The target is the nucleotide-binding protein AM1_1863 from Acaryochloris marina.

Target sequence: MASTCSFDIVSDFEWQELVNAIDQANREIKARYDLKDTKTEIKLDPTEITISTDSEFTLDAVHNVLQTKAVKRKLSLKIFDYGIIESASGNRVRQAIKLQKGIDTELAKKISKLIRTDYKKVQASIQGEVVRVSSKSKDDLQQVMQDLKQEDWPVALQFTNYR

Starting minibinder sequence: SSSKTRLKYLERQYANNQAYAKQFAKGRAERRAAEASGNKALAKAIAKAQGLYGPDDDDDEEMDELYAQVLEQLESLIRYFRRQ

Predicted complex (target, then binder):
């Protein structure tokens, strides 16, 4: 008798790899003679990164360094939600970057709608920050995963918890 | 951040990363020319400016791949937010 198969759609990232990417970014910033005297600071908090530096021009370079180190550590750049660049004292600039984790309700509904539209025998259930996808057909579940991987999403998706 | 705000910064970052990739390639040519002429101090200065100094440094081919991956991921985000 065929049983129900399932997987979870999640959006997460390896915290230690983010710490490592920031450490690597800081090493390059301290070594580059165009950056070492800018008093650039990258602060990591549980839900955001705060960058402080001497100009928007320097901030662009800091973004590039951070982005290349993140990709090298196999992090998705989709974890970064860049906020408004703010003026700080001394003609400096500051920017908060929100860290994207989990699937919010709006996105979960979009994922569920895509699944329901194309797969009448596949069920999608929103469970907190996770979307559970279930079906009696393993082939349908594999095709759903492939379709989701082909789409552009505002967060990095992972497929876990195969049952 | 709003979809307009995210798209604004994503497009800026895409343009900046394209420029940095081009600048990296130009610096590579200058570094190699300095090495060929025996100007080791200049070659080292350029390598350091490119982040190629120390045990954590990437090589030229690895940096090209990293820029390609950065641009691809920014393109995916730009496509998403342009549709919103």
């Amino acid at each position: 008798m065929a049983s129900t198969c399932s997987f979870d759609i999640v959006s997460d990232f390896e915290w230690q790899e983010l710490v490592n990417a920031i450490d690597q970014a800081n090493r390059e910033i301290k070594a580059r003679y165009d950056l070492k005297d800018t008093k650039t600071e990258i602060k990591l908090d549980p839900t955001e990164i705060t960058i402080s530096t001497d100009s928007e021009f320097t901030l662009d370079a800091v973004h590039n360094v951070l982005q290349t180190k993140a990709v090298k550590r196999k992090l998705s750049l989709k974890i970064f939600d860049y906020g408004i660049i703010e003026s700080a004292s001394g003609n400096r600039v500051r920017q908060a970057i929100k860290l994207q984790k989990g699937i919010d309700t709006e996105l979960a509904k979009k994922i569920s709608k895509l699944i329901r539209t194309d797969y009448k025998k596949v069920q999608a259930s929103i469970q907190g920050e996770v979307v559970r996808v279930s079906s009696k057909s393993k082939d349908d579940l594999q095709q759903v995963m492939q379709d989701l991987k082909q789409e552009d999403w505002p967060v990095a998706l992972q497929f876990t918890n195969y049952r | 951040s709003s979809s307009k705000t995210r798209l604004k910064y994503l497009e800026r970052q895409y343009a900046n990363n394209q420029a940095y990739a081009k600048q990296f390639a130009k610096g590579r040519a200058e570094r190699r020319a300095a090495e060929a002429s025996g100007n080791k101090a200049l070659a080292k200065a350029i390598a350091k400016a490119q982040g190629l100094y120390g045990p954590d440094d990437d090589d030229d081919e690895e940096m090209d791949e990293l820029y390609a991956q950065v641009l691809e991921q920014l393109e995916s985000l730009i496509r998403y937010f342009r549709r919103q």

All structures and binding outcomes here are computed predictions, with no experimental measurements behind them.

The first variant is S1Q/D58E/Y67L. In the starting binder, S1 hydrogen-bonds to target D81, D58 forms a salt bridge with target K72, and Y67 lies against target N64 and T68. Introducing these mutations keeps the predicted affinity about the same. Q1 adds a hydrogen bond to the backbone of target Y82, but E58 loses the salt bridge and L67 only grazes T68. Gains and losses may cancel, and the starting design remains the current lead.

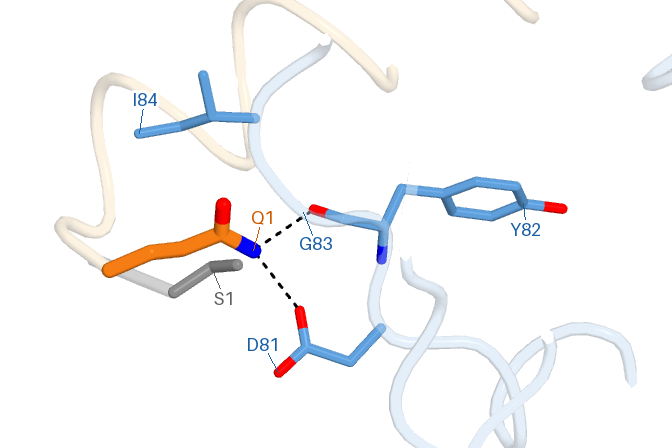
S1Q beside target D81, Y82, G83 and I84, with the old side chain gray, the new one orange and target residues blue. Each close-up shows one of several predicted models, with close polar atoms joined by dashes; only those that persist from model to model count as bonds in the text.

D58Y/L66I/F81Y changes the same loop aspartate and two residues in the binder's third helix: L66, which touches target V71 and K72, and F81, which rests on target P154. The combination appears inconsequential for predicted binding. I66 also reaches target T68, Y81 stays on P154, and Y58 has no steady partner. The conservative helix changes probably preserve the existing fit.

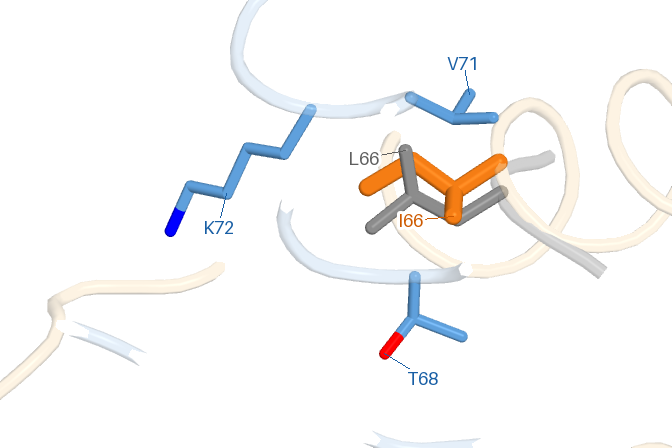
L66I with target T68, V71 and K72.

L66W puts a large aromatic ring in place of the leucine against target V71 and K72. This variant is predicted to be on par with the current lead. W66 meets the same partners, suggesting that the site has room for bulk without rewarding it.

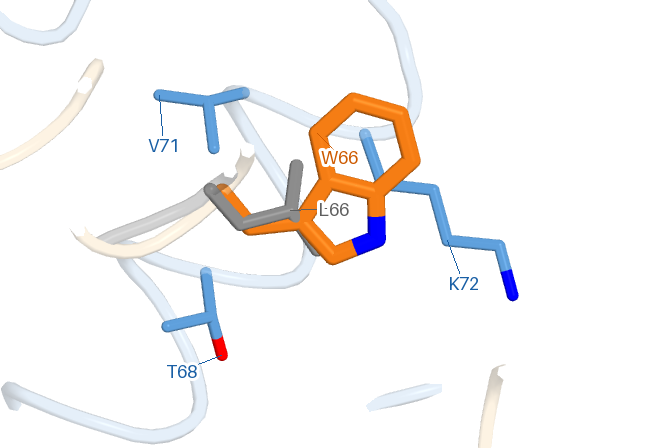
L66W with target T68, V71 and K72.

L77I alters a third-helix leucine lying against target K78 and P154. Introducing it leaves the computed affinity essentially unchanged. I77 keeps K78 and exchanges P154 for the target's own L77, apparently an even trade of nonpolar contact.

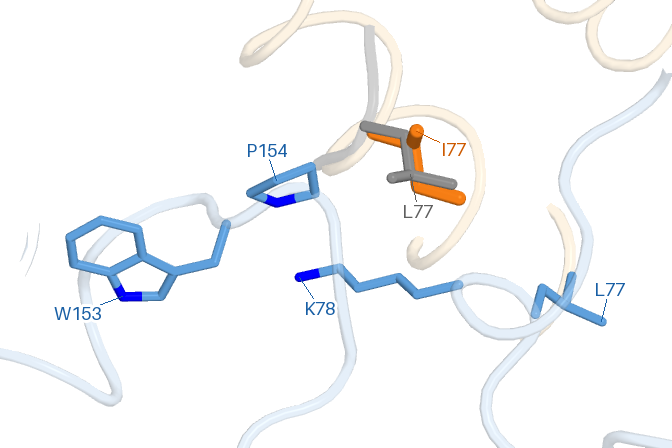
Binder L77I with target L77, K78, W153 and P154.

Next comes Y9F/Q73F. Y9, in the binder's first helix, covers target G83, I84 and I85 and hydrogen-bonds to the I85 backbone, while Q73 bonds to target S76 and the backbone of target L77. The pair appears neutral for modelled binding. F9 shifts to target H63 and Y82, and F73 spreads over target V71, S76, L77 and K78. New packing may compensate for the lost hydrogen bonds.

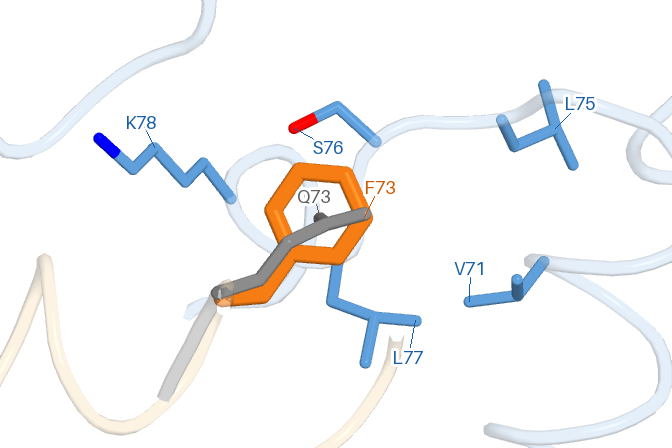
Q73F with target V71, L75, S76, L77 and K78.

L77A/Y80V shrinks both the leucine on target K78 and P154 and a tyrosine that bonds to target K110 and covers target D152, W153 and P154. The result is expected to bind about as well as the current lead. A77 retains only K78, and V80 loses the K110 bond but still meets the D152 to P154 loop, so large side chains seem dispensable here.

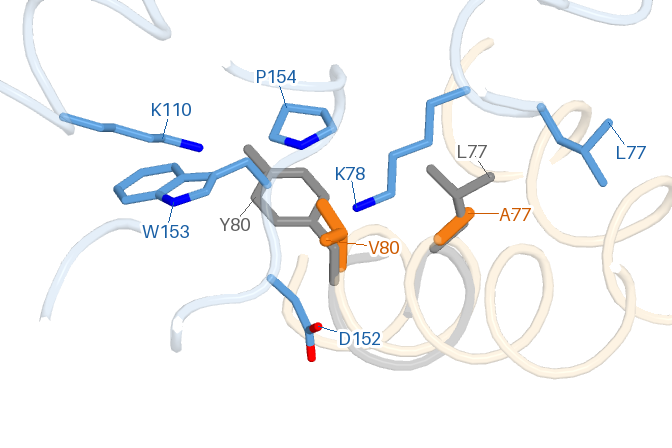
Binder Y80V and L77A with target L77, K78, K110, D152, W153 and P154.

K48A/Y80S replaces that tyrosine again, along with a second-helix lysine that merely brushes target A31 and R32. Introducing both maintains the predicted affinity. A48 makes no lasting contact, while even the small, polar S80 still touches target D152, W153 and P154. The K110 bond again looks expendable.

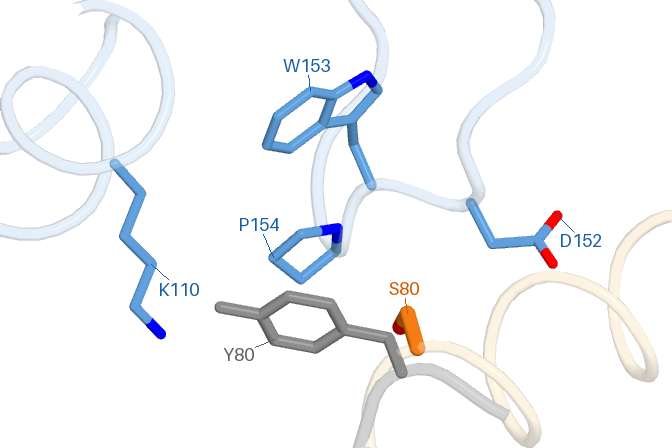
Y80S with target K110, D152, W153 and P154.

G51Q/V70I is also made on the starting design. G51, in the second helix, skims target E28, and V70, in the third, sits among target Q67, T68, V71 and L77. The pair appears slightly beneficial to predicted binding and becomes the current lead. I70 keeps the same neighbors and Q51 has no steady partner, but binder L52 and Y53 now engage target Y33, and the Y53 backbone bonds to target R32. Fuller packing by isoleucine or a repositioned second helix could be responsible; the variant does not separate them.

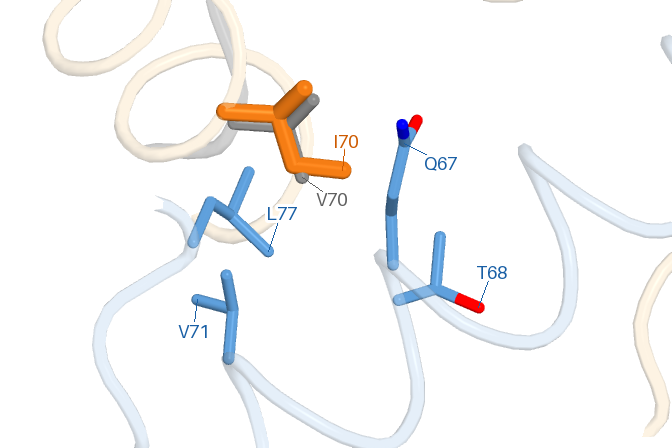
V70I with target Q67, T68, V71 and L77.

L52A/L77E replaces two binder leucines. L52 leans on target Y33 and shares a backbone hydrogen bond with it, while L77 still meets target K78 and P154. The variant is computed to be level with the current lead and is not kept. A52 preserves both interactions with Y33, and E77 retains K78 alone. A small side chain seems sufficient at position 52.

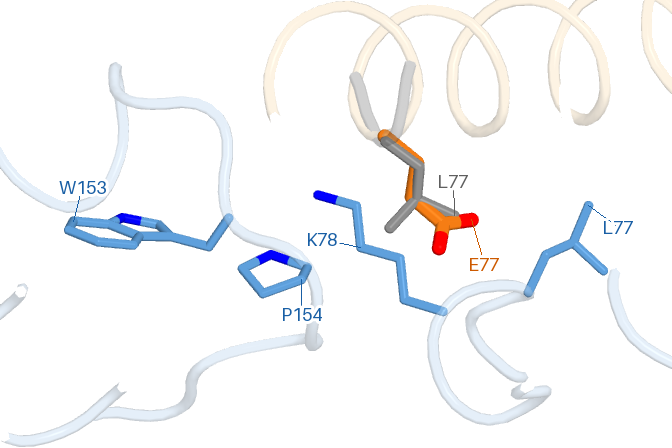
Binder L77E with target L77, K78, W153 and P154.

L52R swaps the leucine on target Y33 for a long, charged residue. Introducing it probably lowers the predicted affinity, and it is dropped. R52 only grazes target R32, Y33 and D34, the backbone bond to Y33 disappears, and binder Y53 loses its packing against Y33 and D34. A positive charge so near target R32 may unsettle this patch.

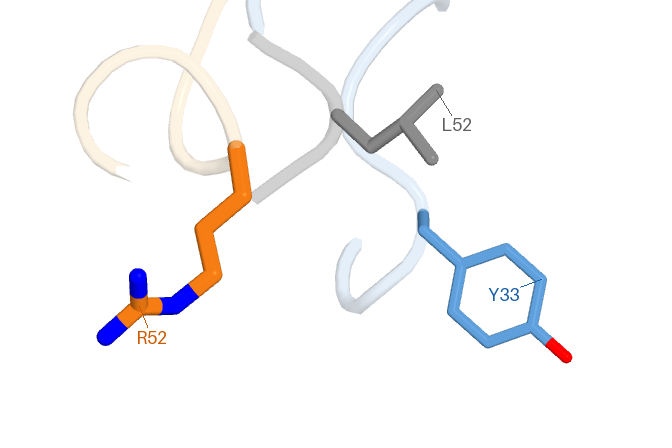
L52R with target Y33.

Q13F/Q73E/L77M spans the binder's first and third helices. Q13 bonds to target Q67 and touches target Y82, Q73 bonds to target S76 and the target L77 backbone, and binder L77 contacts target K78 and P154. Together the mutations appear slightly beneficial to modelled binding, and all are carried forward. F13 lies against target H63 and Y82, E73 keeps the glutamine's hydrogen-bond partners, and M77 touches target L77 and K78. Aromatic packing and a negative charge near K78 are both plausible contributors.

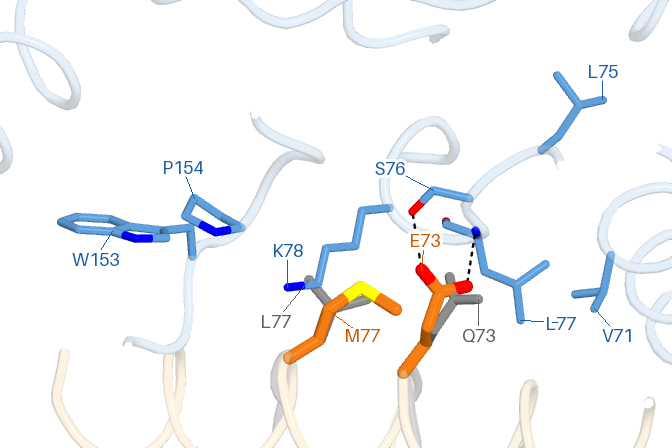
Binder Q73E and L77M with target V71, L75, S76, L77, K78, W153 and P154.

S76N lengthens a third-helix serine that hydrogen-bonds to target K78 and D152. This variant is predicted to match the current lead, which stays in place. N76 keeps those bonds, adds packing against both partners and bonds to the backbone of target W153. Extra polar contacts may gain little because they replace bonds to water.

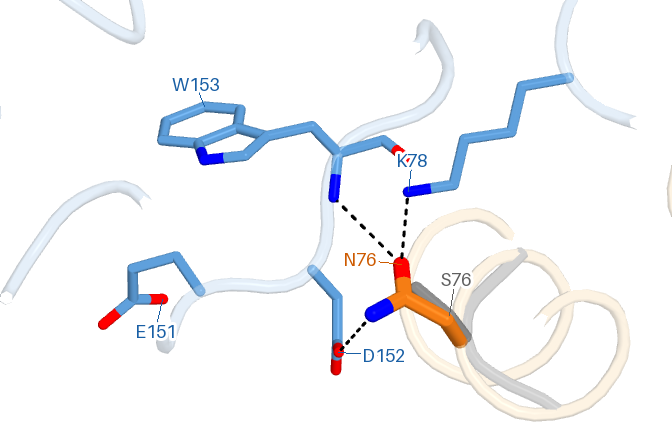
Binder S76N with target K78, E151, D152 and W153.

D58Y now comes alone, at a binder loop position that has no steady target contact in the current lead. Introducing it raises the predicted affinity, giving a new lead. Y58 has no steady partner either, so direct contacts do not explain the gain. The backbone of neighboring D57 now bonds to target K72, hinting that the acidic loop settles differently. The same mutation brought no gain alongside L66I/F81Y in the starting design, so its effect seems to depend on context.

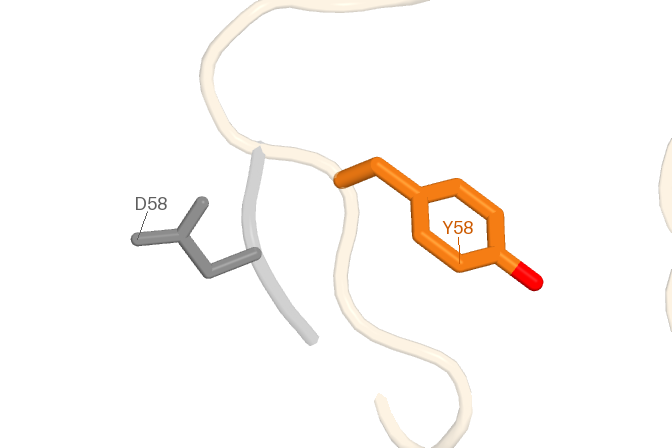
D58Y, with no target residue close enough to be drawn.

F13Q/M77Q replaces the ring against target H63 and Y82 and the methionine against target L77 and K78. The pair is probably detrimental to predicted binding and is set aside. Q13 regains its bond to target Q67 but leaves H63, and Q77 touches only K78. Since position 77 earlier tolerated alanine and glutamate, losing the phenylalanine is the likelier cause, though neither change is tested alone.

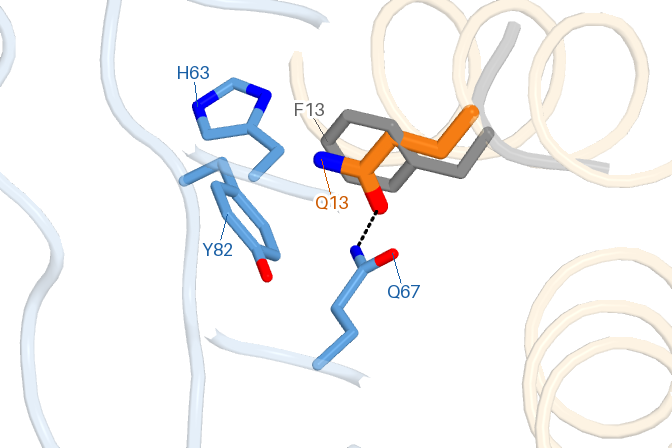
F13Q with target H63, Q67 and Y82.

L52Q/D56P/E73Q alters the leucine on target Y33, the glutamate bonded to target S76 and L77, and a loop aspartate that forms a salt bridge with target K69 and bonds through its backbone to target E28. The variant is predicted to be a poorer binder than the current lead. Q52 and Q73 keep the hydrogen bonds at their positions, whereas P56 merely rests against E28. Proline has neither a charge nor a backbone NH, making D56P the main suspect, although the other mutations may contribute.

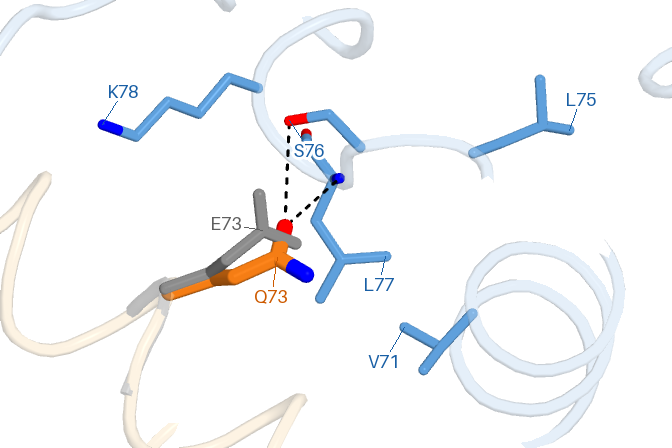
E73Q with target V71, L75, S76, L77 and K78.

The best design overall carries Q13F/G51Q/D58Y/V70I/Q73E/L77M and is predicted to bind far better than the starting minibinder.

Final sequence: SSSKTRLKYLERFYANNQAYAKQFAKGRAERRAAEASGNKALAKAIAKAQQLYGPDDYDDEEMDELYAQILEELESMIRYFRRQ

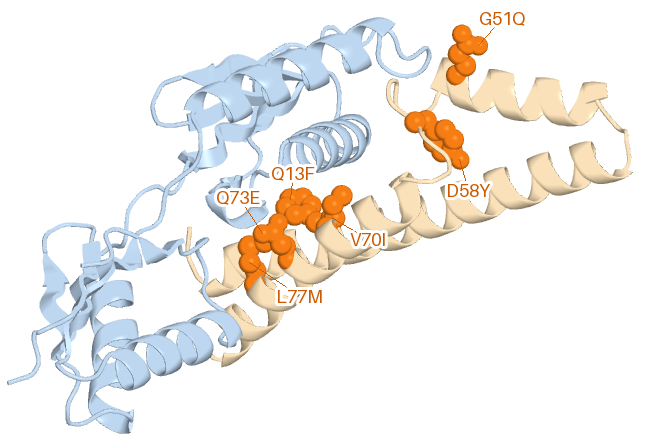
The whole final complex, with the target pale blue, the binder pale orange and side chains that differ from the start as orange spheres.

Against this target, the predictions favor a nonpolar center surrounded by polar contacts. Binder L66 and I70 cover target T68 and V71, an aromatic residue at 13 meets target H63 and Y82, and E73 bonds to the target loop at S76. Binder R6, R12, R79 and R83 pair with the target's acidic D81, E56, D60 and D152, though no variant tests them. The models also favor an uncharged residue at 52 that preserves the backbone bond to target Y33, aspartates at 56 and 57 near target K69 and K72, and, in this background, tyrosine at 58.

Binder positions 66, 77 and 80 accept varied side chains, and extra bulk at 66 brings no predicted gain. The changes to avoid are probably arginine at 52 and, judging from combined mutations, proline at 56 and loss of the ring at 13.